# Substitutions in a minibinder against an SDR family oxidoreductase

The target is an SDR family oxidoreductase from Pseudomonadota.

Target sequence: MERRGAAVAPGPIWTPLIPSTMPADTVANFGRQSPMKRPGQPAELAAAYVTLADPLSSYVSGATIAVTGGRPIL

Starting binder sequence: PSDAEVLAMIQNHTEALRIARKEYIAKGLREKRAIQTSVNAARSFLREMKREAPGLVRVQREMEREIRLIAALANQ

Modelled complex:
């Protein structure tokens, strides 16, 4: 059976645990370096996995799907 | 990355996989090759996190469990 190779490369993704587990200056700057100037949400990361599980995405192979708010992954 | 950053990345990914699994069920996405593509991508990410922070065993197991739940959809 031939498998399609794909990867998901996340950028900064927000959860409620970030402000409770990280230093205040880390939290204040979280996601601001991305071109979109905000962190992503877990649902935005989930969309990449939904795409990979869709049979209509069968031509996606050898690719890395970046969920980064515009930060390049090269 | 620090262990705290890796911890957050594993937890964020696990939550994203839970959301994705609910969407797989809602949309009837259970074709074996497509599900396996998603599973392999998640496992590749988890392997990288295990290399970065091998001591975060509990959260790594939680993510692996979620991956197994997704893989099971193709067996229905």
């Amino acid at each position: 059976m031939e498998r399609r190779g794909a990867a998901v490369a996340p950028g900064p993704i927000w959860t409620p645990l970030i402000p409770s587990t990280m230093p205040a200056d880390t939290v204040a700057n979280f996601g601001r370096q991305s071109p979109m100037k905000r962190p992503g949400q877990p649902a935005e990361l989930a969309a990449a996995y939904v795409t990979l599980a869709d049979p209509l995405s069968s031509y996606v192979s050898g690719a890395t799907i970046a969920v980064t708010g515009g930060r390049p992954i090269l | 990355p620090s262990d705290a950053e890796v911890l957050a990345m594993i937890q964020n990914h696990t939550e994203a996989l839970r959301i994705a699994r609910k969407e797989y069920i809602a949309k009837g996405l259970r074709e074996k090759r497509a599900i396996q593509t998603s599973v392999n991508a998640a496992r590749s990410f988890l392997r990288e996190m295990k290399r970065e922070a091998p001591g975060l065993v509990r959260v790594q197991r939680e993510m692996e469990r979620e991956i197994r739940l997704i893989a099971a959809l193709a067996n229905q």

All structures and binding outcomes described here are computed predictions, not measurements.

## Helix 1 at target I13 and L17, and the face of helix 2

In round 1, L7R+N12A+S38A is a large predicted gain for binding over the starting design. On binder helix 1, R7 reaches target L17, where leucine had no stable contact, and A12 stays against target I13 without the asparagine's backbone hydrogen bond. Nearby, binder Q11 gains hydrogen bonds to target T15 and the L17 backbone. On helix 2, S38 rested on target A53, whereas A38 only grazes target Y49, L52 and A53. Alanine may suit these largely nonpolar surroundings, but this round cannot separate the substitutions. All three carry forward as the running best.

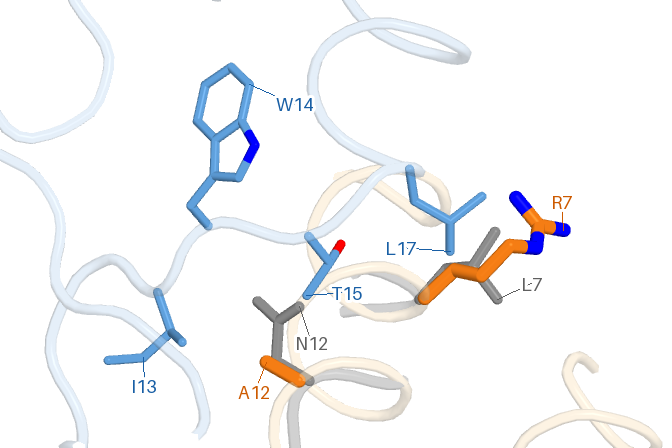
Binder N12A and L7R near target I13, T15 and L17, with old side chains gray, new ones orange and target residues blue. The close-ups each come from a single predicted structure, whose polar contacts are dashed; the text goes by what most predictions agree on, which may be fewer bonds.

In round 2, variant E5Y+R7M+A42Y shows a large loss in predicted affinity. Binder Y5 lies against target M22 and F30, where glutamate only brushed M22, but M7 largely withdraws from target L17. Binder Y42 meets target Y49 as alanine did, while binder E31 and A34 lose target P55 and A53. The larger residue at 42 may displace that end of the binder, though its effect is not isolated.

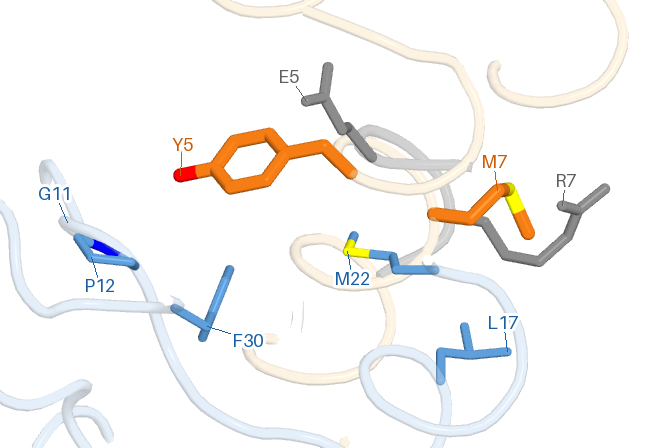
Binder E5Y and R7M with target L17, M22 and F30.

In round 3, as a variant of the running best, T37W is predicted to be a weaker binder. This helix 2 position trades contact with target L52 for target R3. Binder E31 also loses target P55, and binder Q11 its bond to the target L17 backbone. The indole is plausibly too large for the place threonine occupies.

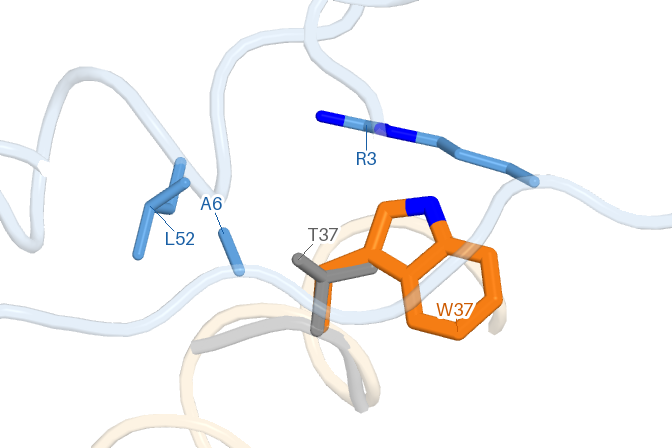
Binder T37W beside target R3, A6 and L52.

In round 4, R7E+Q11K+A38L is a large loss for modelled binding. The variant cannot be placed reliably on the target, so its contacts are unknown. It alters the charge of two residues that rested on target L17 and adds bulk near target Y49, L52 and A53; any of these could contribute.

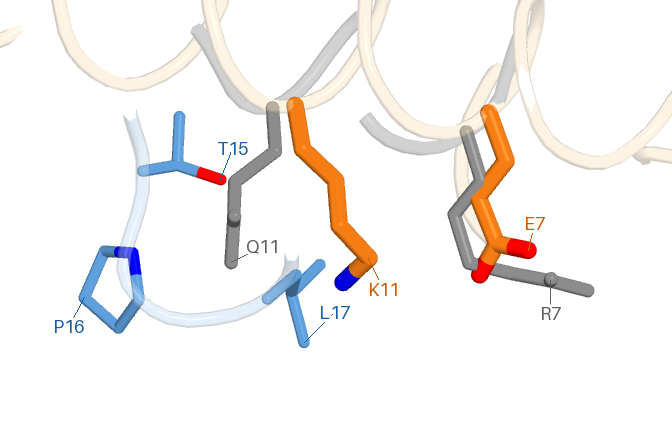
Binder Q11K and R7E with target T15, P16 and L17.

In round 5, variant A12F+E15I+A38M, modelled against the target, loses much affinity. Each new side chain makes more contact: F12 adds target P10 and L45, I15 adds target T15 to P42, and M38 presses on target Y49 and A53. However, binder R7 leaves target L17 and binder Q11 loses its hydrogen bonds, suggesting that the added bulk shifts helix 1.

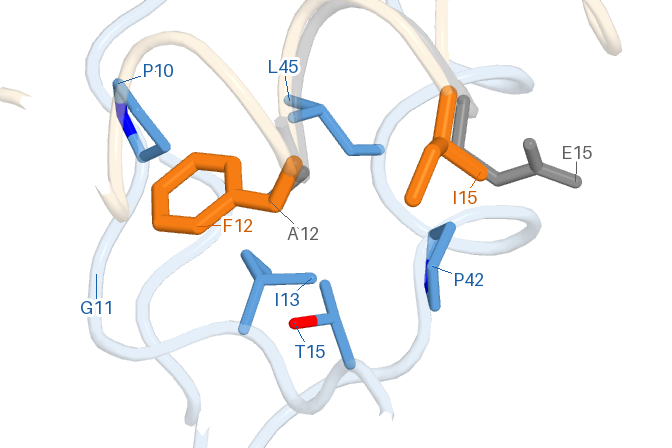
Binder A12F and E15I among target P10, I13, T15, P42 and L45.

In round 6, A12V+E15P+A34Y is expected to bind more weakly than the running best. Binder V12 extends from target I13 to T15 and L45, P15 keeps target P42, and Y34 reaches beyond target A53 to P55 and S58. The binder's R7 contact and Q11 hydrogen bonds again disappear. Bulk may be responsible, or proline, which lacks a backbone amide hydrogen, may distort helix 1.

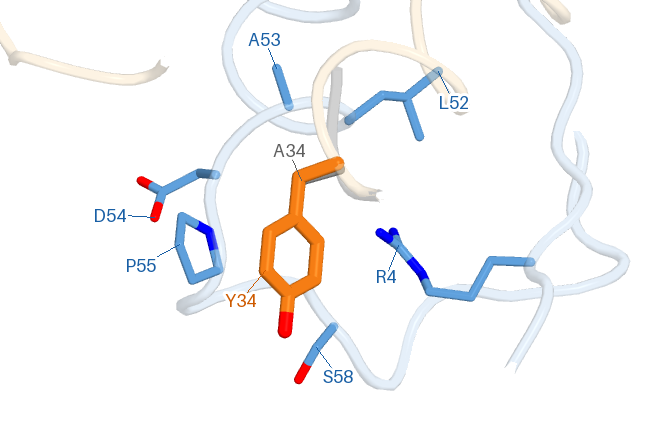
Binder A34Y near target A53, P55 and S58.

In round 7, A4S+A8V+A41F is a large computed loss for binding. Binder position 4 still only skims target M22, while V8 firms up light contacts with target I18 and M22. On helix 2, A41 touched target A7 alone; F41 also meets target A6, V8, L52 and I65. Binder Q11 loses its bond to the target backbone. The larger side chains may prop apart surfaces that alanine lets approach closely.

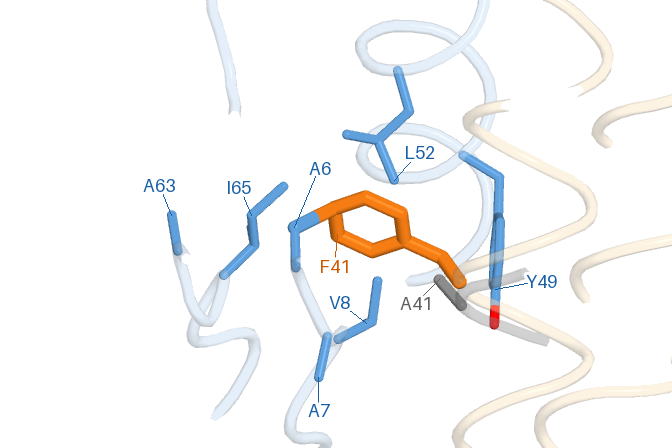
Binder A41F with target A6, A7, V8, L52 and I65.

In round 8, variant R7L shows essentially no change in predicted affinity. The restored leucine lies on target L17 as arginine does, so the charge appears unnecessary. This reversion points to N12A, S38A or both as the source of the gain in round 1. The running best keeps R7.

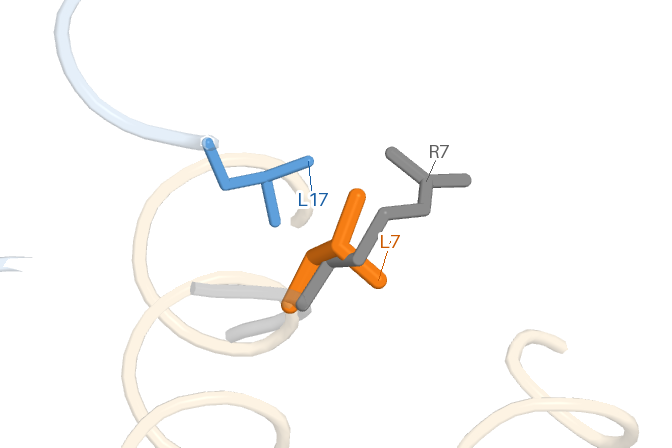
Binder R7L beside target L17.

## The surface around target Y49 and P10

In round 9, as a variant of the running best, L17K is a far weaker predicted binder. The binder's own L17, on helix 1, sits against target Y49, and with lysine there no dependable bound arrangement emerges. A likely reason is the cost of putting a charge into a hydrophobic contact.

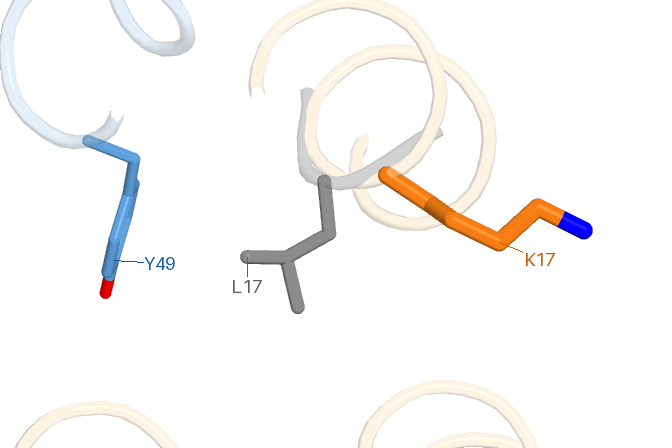
Binder L17K near target Y49, with the variant overlaid on the earlier design's pose.

In round 10, F45L is a large loss for predicted binding. Both side chains reach from helix 2 to target P10, so the contacts alone do not explain the result. Aromatic rings often stack favorably on proline, and leucine may cover it less well.

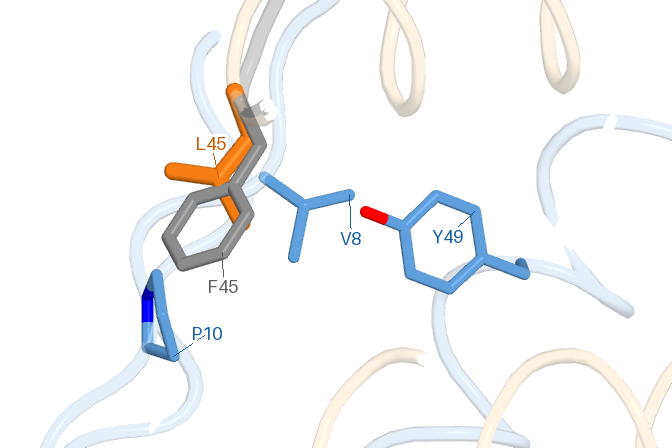
Binder F45L with target V8, P10 and Y49.

In round 11, variant A16F shows a large drop in computed affinity. Binder A16 nestles against L45 and A46 on a target helix, and the variant finds no convincing placement. The space between the helices probably admits a methyl group but not a phenyl ring.

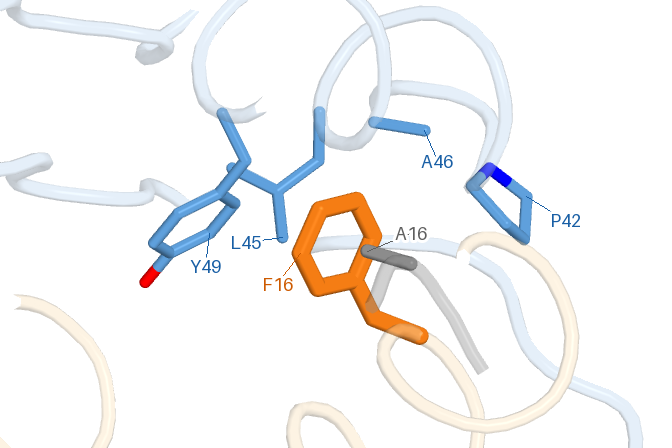
Binder A16F with target P42, L45, A46 and Y49.

In round 12, E23Y+K27P+A42L is predicted to bind far more weakly than the running best. Beforehand, binder E23 contacts target V50, K27 grazes it, and A42 meets target Y49; the variant's position is too uncertain to assign contacts. Proline may disturb the end of helix 1, or leucine may crowd target Y49, as tyrosine might in round 2.

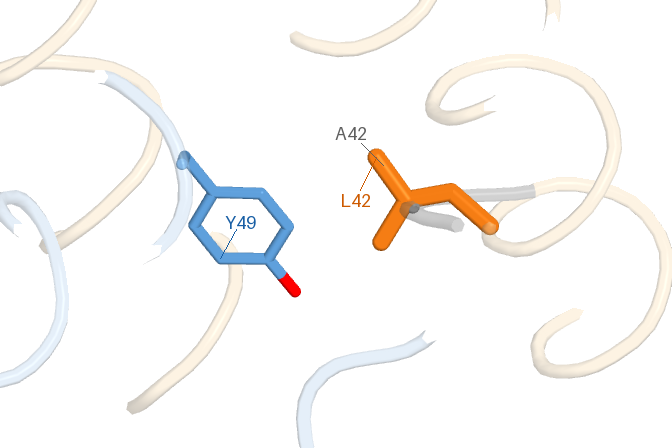
Binder A42L beside target Y49.

## Binder positions near target T15 and A53

In round 13, Q11E+A12N+A38S is a large modelled loss for binding. Binder N12 regains its hydrogen bond to the target I13 backbone, and S38 its contact with target A53. Binder E11, lacking glutamine's amide donor, loses the bonds to target T15 and L17 and scarcely reaches the latter. The result fits a preference for alanine at 12 or 38, although the new charge could also contribute.

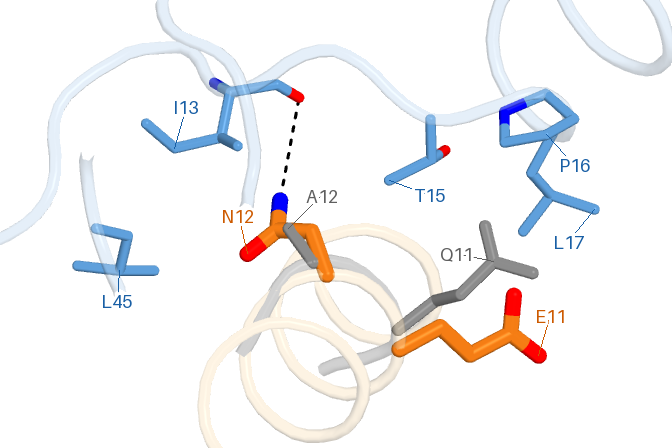
Binder A12N and Q11E near target I13, T15 and L17.

In round 14, variant Q11L leaves predicted affinity about the same. Leucine gives up the hydrogen bonds to target T15 and L17 but stays against the latter, and binder A16 gains target P42. Those bonds therefore seem dispensable, perhaps because nonpolar contact compensates, and their loss alone is unlikely to explain earlier setbacks. The running best is unchanged.

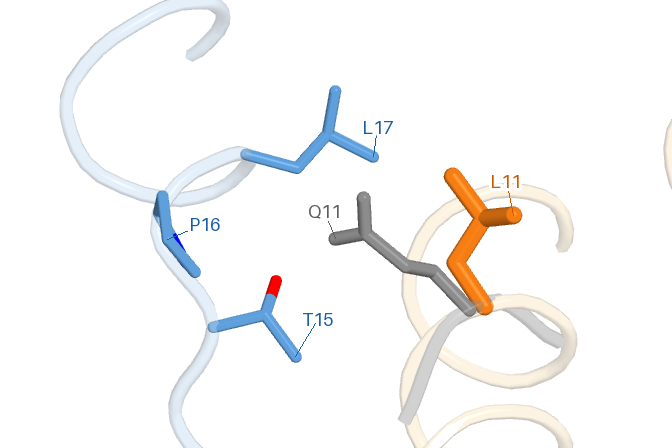
Binder Q11L with target T15, P16 and L17.

In round 15, as a variant of the running best, I35Q is expected to be a much weaker binder. Binder I35 only brushes target A53, and glutamine makes no lasting target contact, so the interface offers little explanation. Isoleucine may instead help hold the binder's own helices together.

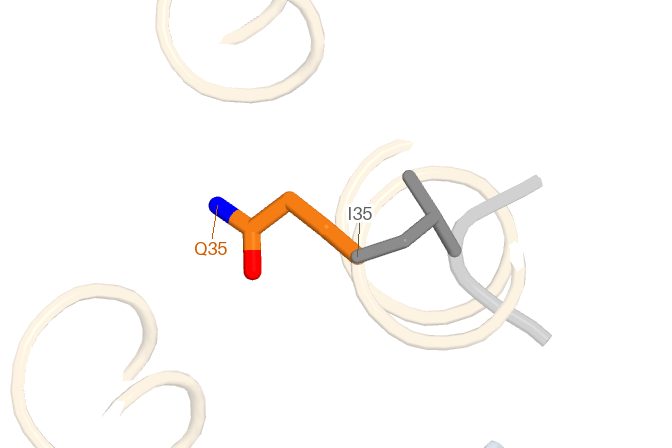
Binder I35Q, with the earlier binder overlaid on the new pose.

In round 16, Q11Y is a predicted gain for binding. Tyrosine replaces glutamine's hydrogen bonds with packing against both target T15 and L17. Since leucine engages only target L17 and is neutral, the benefit plausibly comes from a ring broad enough to span both. Q11Y is carried forward.

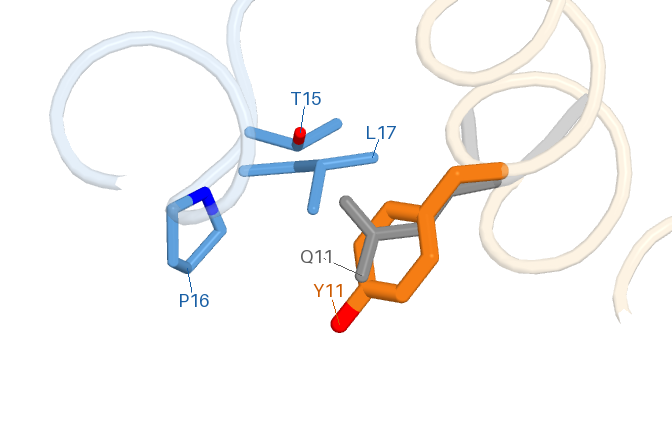
Binder Q11Y with target T15, P16 and L17.

## The whole interface

The best design overall is L7R+Q11Y+N12A+S38A, predicted to bind far better than the starting design, with a confidently modelled interface.

Final binder sequence: PSDAEVRAMIYAHTEALRIARKEYIAKGLREKRAIQTAVNAARSFLREMKREAPGLVRVQREMEREIRLIAALANQ

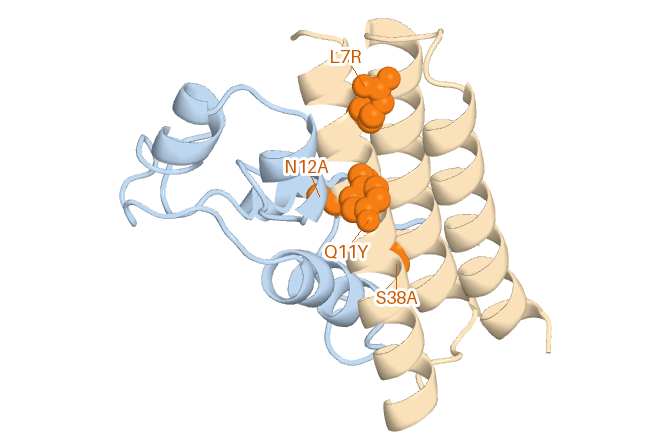
The final complex, with the target pale blue, the binder pale orange and side chains that differ from the start as orange spheres.

The predictions favor two helices fitted closely to a mostly nonpolar surface around target Y49. Binder H13 and Y24, never varied, hydrogen-bond to its side chain and backbone respectively, while binder I19 and A20 rest on the same target helix. Single substitutions support hydrophobic binder L17 against target Y49, aromatic F45 against target P10, small A16 against target L45 and A46, and compact T37 against target L52. They also favor nonpolar binder I35, despite its slight contact.

Toward the start of helix 1, the predictions prefer tyrosine at binder position 11, across target T15 and L17, and accept either arginine or leucine at 7. Alanine is favored at binder positions 12 and 38, though their shares remain unresolved.

The changes to avoid are a charge at binder position 17, a polar residue at 35, loss of the ring at 45, and large rings at 16 or 37. Charge at 11, proline in helix 1, and bulk at 12, 38, 41 or 42 also accompany weaker predicted binding, but are tested only in combinations. On this target, extra contacts or hydrogen bonds do not by themselves improve predicted binding.